# Substitutions in a nanobody designed against the amphiphysin SH3 domain

Our target is the SH3 domain of rat amphiphysin: GFLYKVETLHDFEAANSDELTLQRGDVVLVVPSDSEADQDAGWLVGVKESDWLQYRDLATYKGLFPENFTRHLE

Our starting nanobody, numbered sequentially rather than by an antibody scheme, is: QVQLVESGGALVQPGGSLRLSCAASGFTLSDYYVRWYRQAPGKEREWVAAIRSPGGTPTYEDSVKGRFTISRDDARNTVYLQMNSLKPEDTAVYYCAAQLVPSGTIVTEEEALQHWGQGTQVTVSS

A model of the two together, with the target as the first chain:
Amino acid sequence: GFLYKVETLHDFEAANSDELTLQRGDVVLVVPSDSEADQDAGWLVGVKESDWLQYRDLATYKGLFPENFTRHLE
Amino acid sequence: QVQLVESGGALVQPGGSLRLSCAASGFTLSDYYVRWYRQAPGKEREWVAAIRSPGGTPTYEDSVKGRFTISRDDARNTVYLQMNSLKPEDTAVYYCAAQLVPSGTIVTEEEALQHWGQGTQVTVSS
Repeated sequence: GFLYKVETLHDFEAANSDELTLQRGDVVLVVPSDSEADQDAGWLVGVKESDWLQYRDLATYKGLFPENFTRHLE
Repeated sequence: QVQLVESGGALVQPGGSLRLSCAASGFTLSDYYVRWYRQAPGKEREWVAAIRSPGGTPTYEDSVKGRFTISRDDARNTVYLQMNSLKPEDTAVYYCAAQLVPSGTIVTEEEALQHWGQGTQVTVSS
């Protein structure tokens, strides 16, 4: 499952396929990281809530995004 | 006062190598996610490589993997793009961009903006 949710405060454009493109207001489900790239300081791994609602999948559409572009949701 | 300056672009033959530099002034680049982009005449700008904050894993667009290497030298406040085995298809203006990714809870709209350099021309031709 996922650890917690965050809300995106600023647009973020993904550079490569392991990153998420986010628009302000997107909700992202934060998931546990399991790779060396996922351990970069200031980055989280997650799935956009819209993708999870459509596909019910926390693995295929996961990607990296900057923590400081978000705020924690309950 | 915040500025990024690219340098090292040149005319080279196919198979040659170049090292591009992206030097920052007015801010500390080690806190920044740095990306290289390129734009060939008549094409959209495309991402080439990225390096996240200090100790971050470099990432590359598929067509440059194994040929290009991004690295950072925080002591010189500079990021490099080492380009080997250059092809005519690599001909473009190369730009670096930096975006603040500090640990912390809030980034203002101004802090979230990407800073761009002016570009450096790379031409691969016989």

Every structure and outcome here is a computer prediction, and none has been measured in an experiment.

## Serine 53 to threonine

We begin in the binder's CDR2 loop, adding a methyl group to Ser53, which only grazes the target's Ala41. Seemingly, this mutant's predicted affinity is about that of the parent, our best design so far. It cannot be placed confidently on the target, so we have no new contacts to read, and we keep serine.

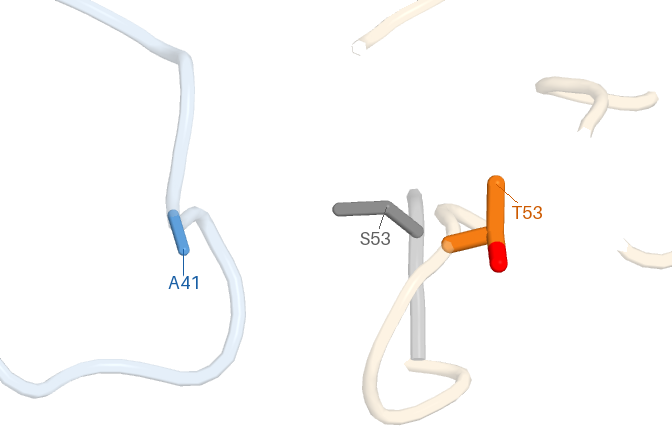
Serine 53 to threonine beside the target's Ala41, with the old side chain gray, the new one orange and the target blue. The close-ups each come from a single predicted structure, whose polar contacts are dashed; the text counts only contacts that most of the models share.

## Arginine 52 to leucine, glutamine 99 to leucine, leucine 100 to tyrosine

The binder's Arg52 forms salt bridges with the target's Asp18 and Glu19 and lies against Asp40 and Trp43. Its Gln99 rests on the target's Phe69, which its Leu100 brushes along with Asn68. The likely effect of these substitutions is that modelled binding gets weaker. No reliable pose emerges. Losing the salt bridges is a plausible cause, but we cannot separate the three changes, and we keep none.

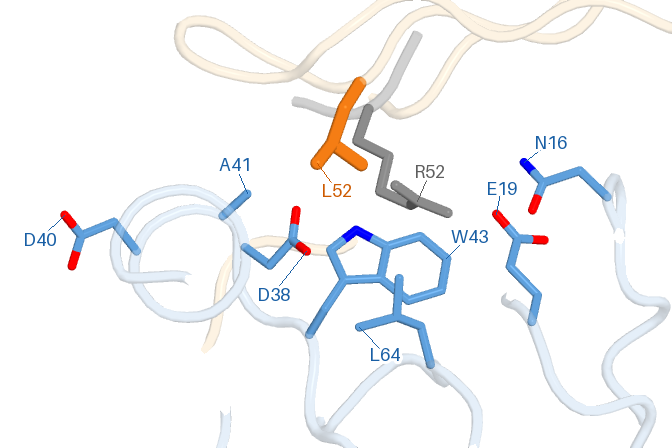
Arginine 52 to leucine, with target residues including Glu19, Asp40 and Trp43.

## Threonine 59 to leucine, leucine 100 to glutamine, threonine 108 to glutamine

The parent's Thr59 hydrogen-bonds to the target's Asn16, while its Leu100 and Thr108 make only glancing contact. As a result of these substitutions, predicted affinity decreases, and the parent stays. Leucine cannot make threonine's side-chain hydrogen bond, but with the mutant's placement uncertain, that explanation is a guess.

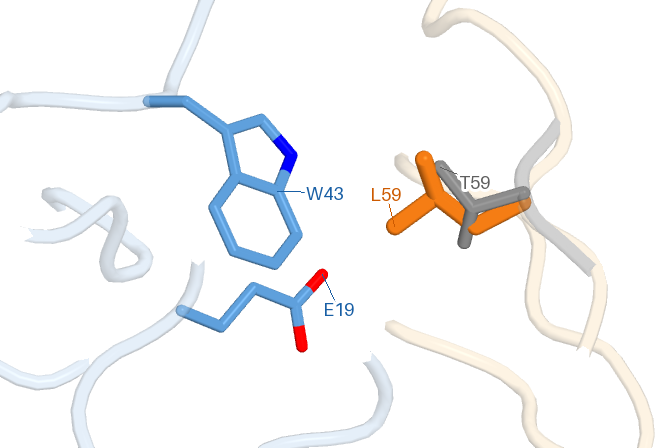
Threonine 59 to leucine, with the parent overlaid on the mutant's pose and the target's Glu19 and Trp43 drawn.

## Arginine 52 to tryptophan

Now the binder's Arg52 changes alone, putting a neutral ring in place of the charge that pairs with the target's Asp18 and Glu19. For predicted binding, the substitution is harmful. We get no trustworthy pose, but we can infer that bulk is no replacement for positive charge at this acidic patch. Arginine stays.

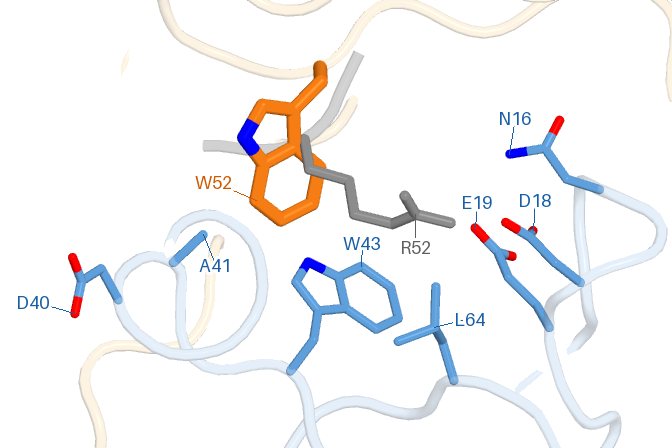
Arginine 52 to tryptophan, with target residues including Asp18, Glu19 and Trp43.

## Proline 102 to serine

In the binder's CDR3, Pro102 sits against the target's Asn68 and hydrogen-bonds to it through the backbone. The computed verdict on serine is improved binding, and this mutant becomes the parent. Ser102 hardly reaches Asn68 here, so the contacts don't explain the gain. Perhaps removing proline's ring lets the loop settle more comfortably.

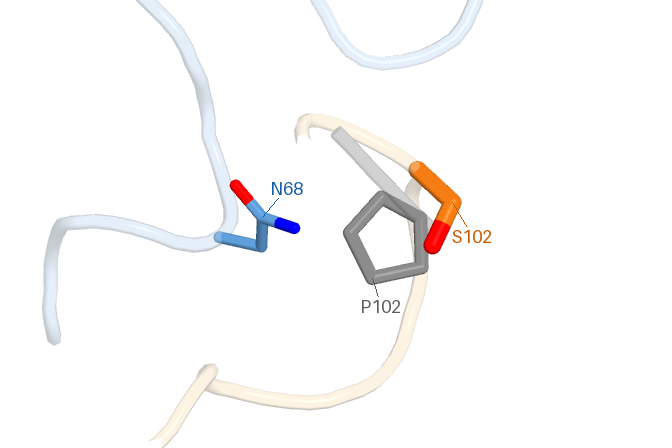
Proline 102 to serine beside the target's Asn68.

## Isoleucine 106 to arginine

The binder's Ile106 makes a hydrophobic contact with the target's Leu9. The arginine mutant's predicted affinity appears about the same as the parent's. Arg106 still leans on Leu9, probably using its hydrocarbon stem, while the binder's Val107 loses its packing and backbone hydrogen bond with the target's Asn68. We stay with the parent.

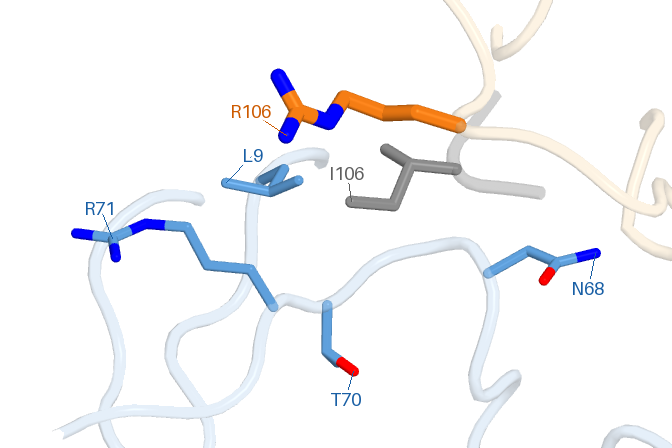
Isoleucine 106 to arginine, with the target's Leu9, Asn68, Thr70 and Arg71.

## Threonine 105 to tyrosine, isoleucine 106 to glutamate

The parent's Thr105 skims the target's Asn68, and its Ile106 again starts against the target's Leu9. The expected effect of this pair is stronger binding, so both go forward. Tyr105 and Glu106 keep much the same contacts, and the binder's Thr59 loses its hydrogen bond to the target's Asn16. Nothing there accounts for the improvement, and neither substitution can claim it alone.

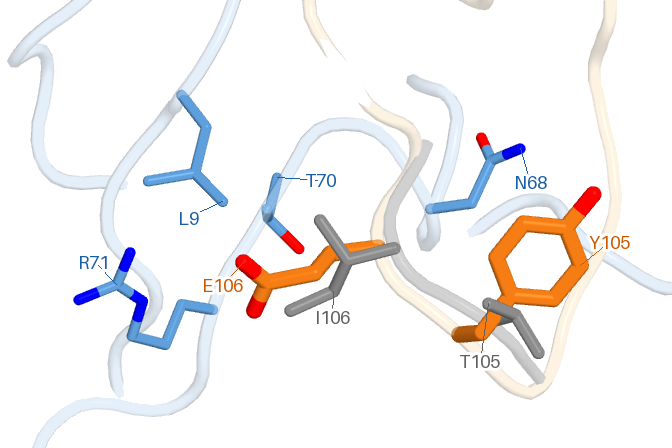
Threonine 105 to tyrosine and isoleucine 106 to glutamate, with the target's Leu9, Asn68, Thr70 and Arg71.

## Glutamate 106 to arginine, valine 107 to proline, glutamine 114 to methionine

The binder's Glu106 rests on the target's Leu9. Its Val107 makes backbone hydrogen bonds with the target's His10 and Asn68 and lies against Asn68 and Phe69, while its Gln114 just reaches the target's Glu13. With these substitutions, computed affinity increases, giving us a new parent.

Arg106 now lies along the target's Leu9 and Arg71 and hydrogen-bonds to the backbone of Thr70. Pro107 keeps the packing and the His10 bond, and Met114 remains peripheral. Proline has no backbone NH, and valine's bond to Asn68 goes, but the binder's Tyr105 gains one. A stiffer, better seated loop may be the reason, though the credit belongs to the group.

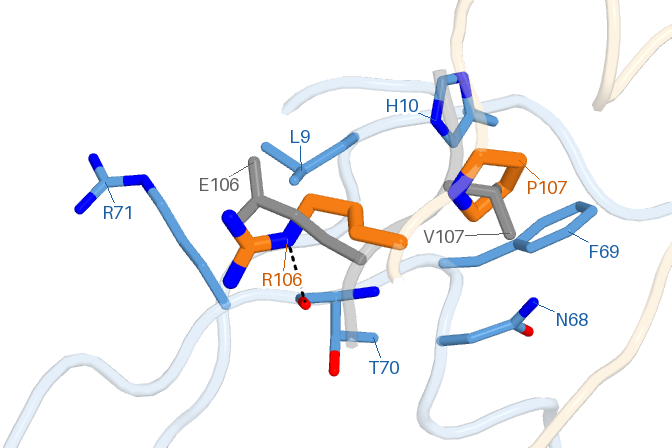
Valine 107 to proline and glutamate 106 to arginine, with target residues including Leu9, His10, Phe69 and Thr70.

## Threonine 108 to serine

Here we remove a methyl group from the binder's Thr108, which scarcely meets the target's His10. For modelled binding, this is essentially inconsequential, and the parent stands. Some polar contacts shift elsewhere, but Ser108 stays just as marginal, suggesting that the methyl contributes little.

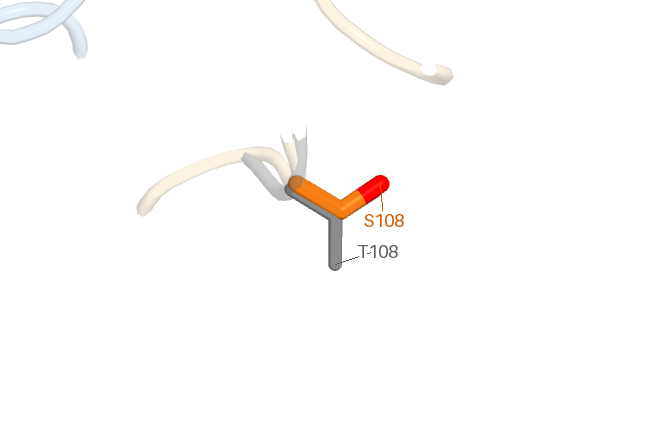
Threonine 108 to serine, with no target residue near enough to draw.

## Leucine 100 to asparagine

The binder's Leu100 lies at the fringe of the target's Asn68 and Phe69. The predicted verdict on asparagine is roughly unchanged binding, so we keep the parent. Asn100 touches the same residues just as lightly, and contacts elsewhere are both gained and lost. Leucine's hydrophobic bulk apparently does little here.

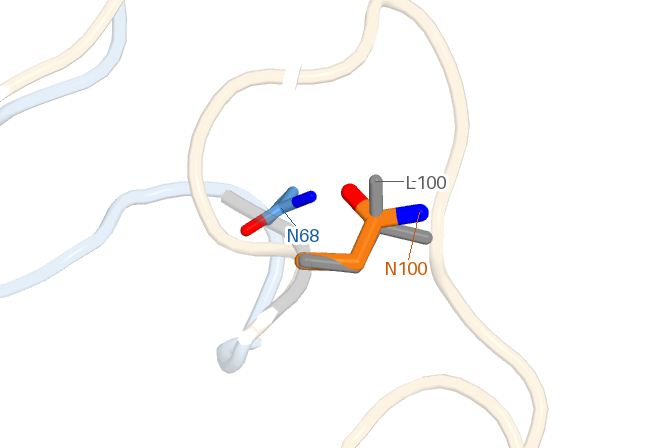
Leucine 100 to asparagine beside the target's Asn68.

## Proline 54 to serine, leucine 100 to proline, threonine 108 to serine

The binder's Pro54 sits on the target's Ala41, and it changes together with the lightly engaged Leu100 and Thr108. Seemingly, this mutant's modelled affinity is higher than the parent's, and we carry all three forward.

Pro100 makes a backbone hydrogen bond to the target's Asn68, while Ser54 eases away from Ala41 and CDR2 loses hydrogen bonds to the target's Asp40 and Trp43. Proline may hold CDR3 in a useful shape. Ser108 did little alone, but we cannot separate positions 54 and 100.

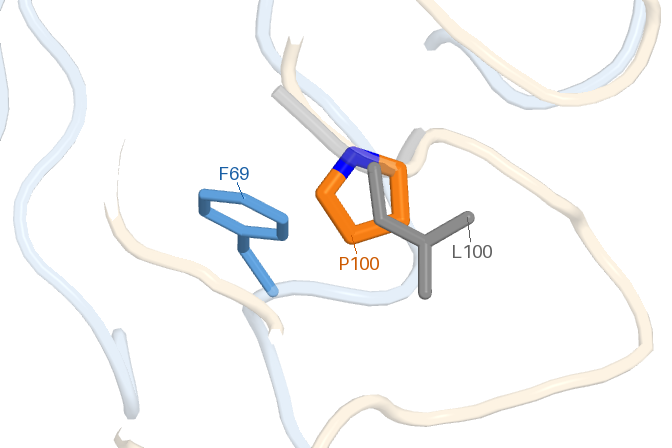
Leucine 100 to proline beside the target's Phe69.

## Glutamine 99 to lysine

The binder's Gln99 lays a neutral side chain against the target's Phe69. The likely effect of lysine is that predicted binding gets much weaker, so glutamine stays. There is no dependable pose to inspect. One possibility is that a charge is costly to bury in this aromatic part of the interface, even though the target is acidic overall.

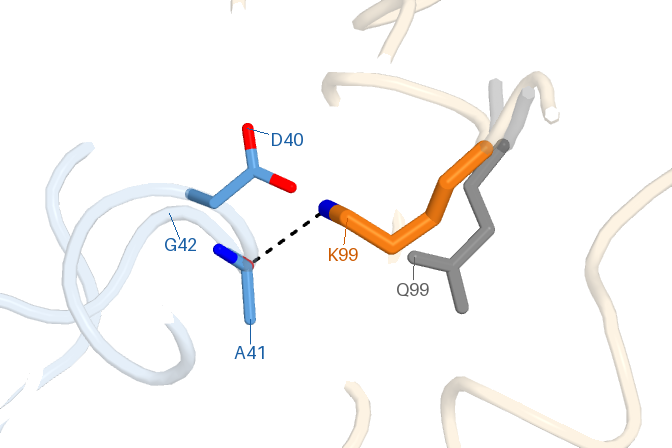
Glutamine 99 to lysine, with the parent overlaid on the mutant's pose and the target's Asp40, Ala41 and Gly42 drawn.

## Arginine 52 to isoleucine, glutamine 99 to leucine

In this parent, Arg52 forms salt bridges with the target's Asp18, Glu19 and Asp40, and Gln99 still meets the target's Phe69. As a result of the two substitutions, expected affinity decreases, and we keep neither.

Ile52 retains contact with the target's Trp43 but none of the salt bridges. Leu99 reaches the target's Phe12 as well as Phe69, and the binder's Arg35 now pairs with Glu19. Those gains probably fall short of replacing the arginine.

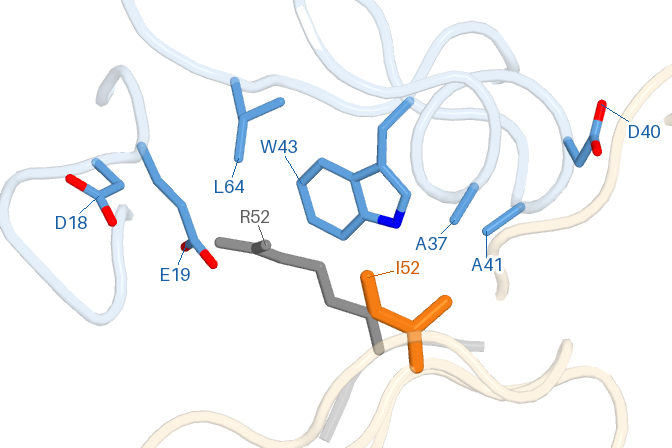
Arginine 52 to isoleucine, with target residues including Asp18, Glu19, Asp40 and Trp43.

## Threonine 57 to serine, serine 103 to aspartate, tyrosine 105 to serine

The binder's Thr57 grazes the target's Asp40, its Ser103 grazes the target's Gly42 and Glu67, and its Tyr105 hydrogen-bonds through the backbone to the target's Asn68. For computed binding, the combination makes little difference, and the parent remains. Ser57 and Asp103 stay at the margins, and Ser105 keeps the backbone bond, which apparently needs no aromatic ring.

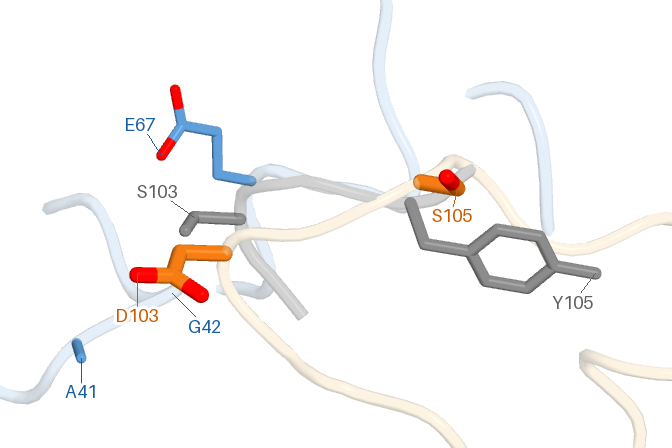
Serine 103 to aspartate and tyrosine 105 to serine, with the target's Ala41, Gly42 and Glu67.

## Arginine 52 to leucine, glutamine 99 to leucine, tyrosine 105 to serine

We return to the binder's Arg52, Gln99 and Tyr105, which meet the target's acidic patch, Phe69 and Asn68 respectively. The modelled verdict is slightly reduced binding, and the parent stays.

Leu52 lies against the target's Ala41 and Trp43, Leu99 shifts to the target's Phe12, and Ser105 keeps its backbone bond. The binder's Arg35 again pairs with the target's Glu19, perhaps cushioning the lost salt bridges. The contacts don't settle why this loss is milder than the isoleucine mutant's.

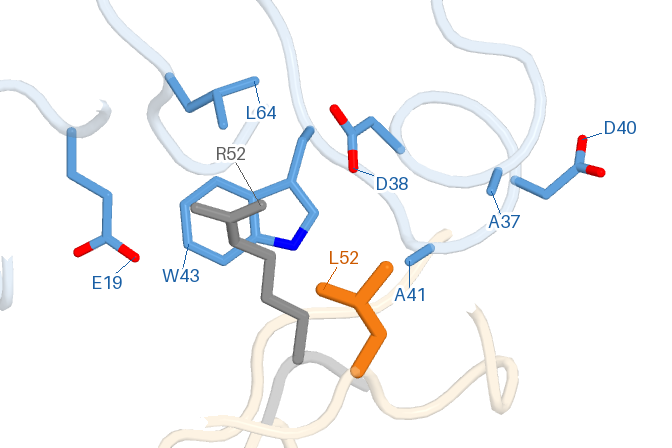
Arginine 52 to leucine, with target residues including Glu19, Ala41 and Trp43.

## Tyrosine 33 to glutamate, proline 107 to glutamine

In the binder's CDR1, Tyr33 nestles against the target's Phe12, Glu19 and Trp43 and hydrogen-bonds to Glu19. In CDR3, Pro107 engages the target's His10, Asn68 and Phe69. This mutant's predicted affinity appears far lower than the parent's, and we discard it.

Glu33 still touches Trp43 but leaves Phe12 and puts a negative charge beside Glu19. Gln107 keeps only the Asn68 contact. Repulsion and lost packing could both contribute.

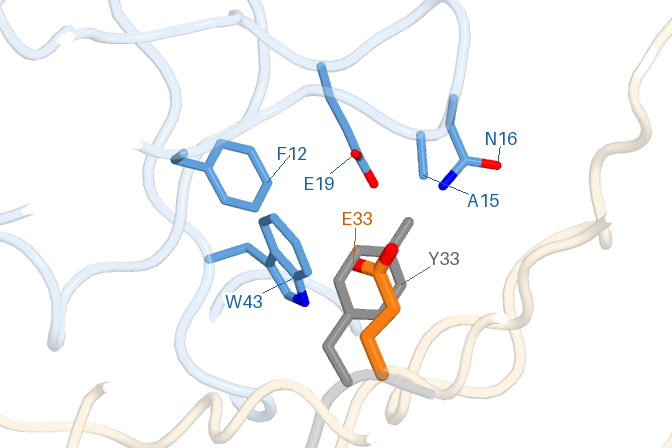
Tyrosine 33 to glutamate, with target residues including Phe12, Glu19 and Trp43.

## Proline 107 to threonine

Now we change only the binder's Pro107, which rests on the target's Asn68 and Phe69 and bonds through its backbone to His10. The expected effect is that binding gets weaker, so proline stays.

Thr107 adds hydrogen bonds to Asn68 but leaves Phe69. The binder's Gln99 also leaves that ring, its Arg106 comes off the target's Leu9, and its Tyr105 loses the Asn68 bond. Extra hydrogen bonds, it seems, need not repay lost packing and rigidity.

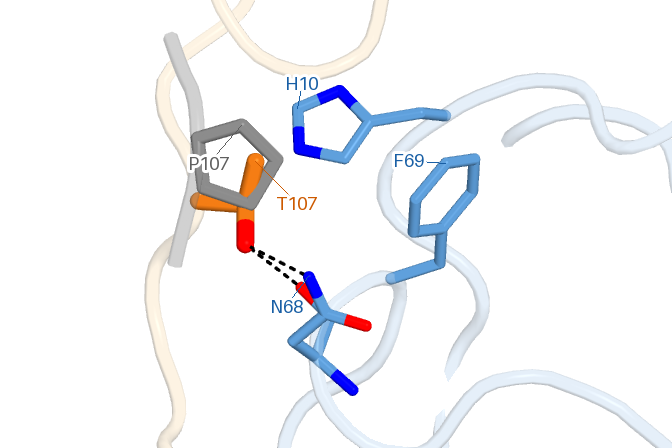
Proline 107 to threonine, with the target's His10, Asn68 and Phe69.

## Arginine 52 to phenylalanine, serine 102 to glutamine, tyrosine 105 to leucine

The parent's Arg52 pairs with the target's acidic patch, while its Ser102 and Tyr105 both make backbone hydrogen bonds to the target's Asn68. As a result of these substitutions, computed affinity decreases sharply, and we keep the parent. No convincing pose is found. Losing arginine fits the earlier mutants, but the CDR3 changes may add to the damage.

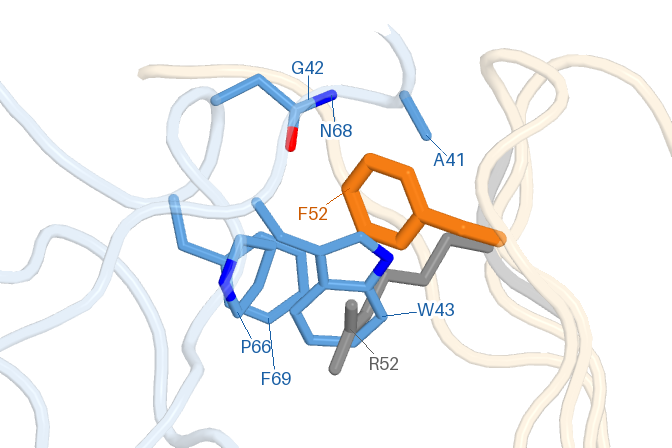
Arginine 52 to phenylalanine, with the parent overlaid on the mutant's pose and target residues including Trp43, Pro66 and Phe69.

## Serine 103 to histidine

The binder's Ser103 only skirts the target's Gly42 and Glu67. For predicted binding, histidine is about neutral, and we retain serine. His103 settles against the target's Ala41 and Gly42 and hydrogen-bonds to the backbone of Gly42. These edge contacts may only just repay the cost of displacing water.

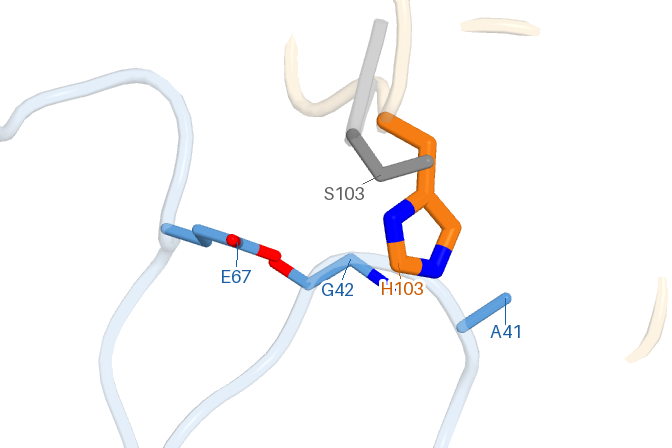
Serine 103 to histidine, with the target's Ala41, Gly42 and Glu67.

## The substitutions we carry forward

The best design is the parent that emerges from proline 54 to serine, leucine 100 to proline and threonine 108 to serine. It inherits Ser102, Tyr105, Arg106, Pro107 and Met114. Its predicted binding is far better than the starting design's, with moderate confidence in the modelled interface.

Its sequence is: QVQLVESGGALVQPGGSLRLSCAASGFTLSDYYVRWYRQAPGKEREWVAAIRSSGGTPTYEDSVKGRFTISRDDARNTVYLQMNSLKPEDTAVYYCAAQPVSSGYRPSEEEALMHWGQGTQVTVSS

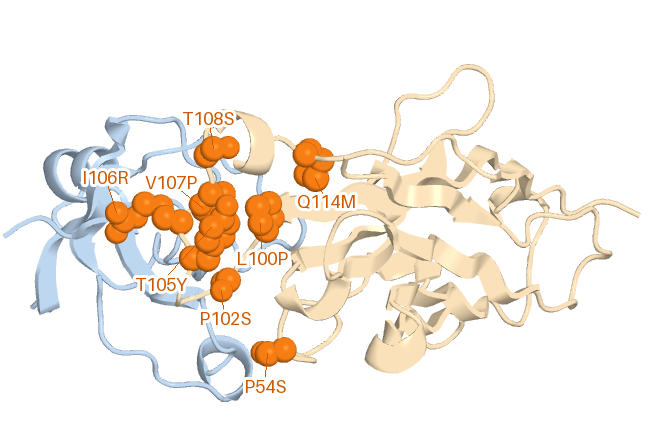
The final complex, with the target pale blue, the binder pale orange and side chains that differ from the start as orange spheres.

So what does this target want? At its acidic patch of Asp18, Glu19 and Asp40, the predictions favor arginine at binder position 52, since every mutant lacking it fares worse. Nearby, they favor keeping the binder's Tyr33, which offers a ring to the target's Phe12 and Trp43 and a hydrogen bond to Glu19.

Along CDR3, they favor neutral Gln99 and compact, nonpolar Pro107 against the target's Phe69, and serine over proline at 102. The binder's backbone at 100, 102 and 105 holds the target's Asn68, so loop shape probably matters as much as side-chain contact. Its Arg106 covers the target's Leu9, as other side chains also can, and its Val101, never varied, covers the target's Trp43 and Pro66. Binder positions 57, 103 and 108 look tolerant.

In the binder, the predictions argue against hydrophobic replacements at 52, lysine at 99, polar residues at 107 that give up the target's Phe69, and probably a negative charge at 33.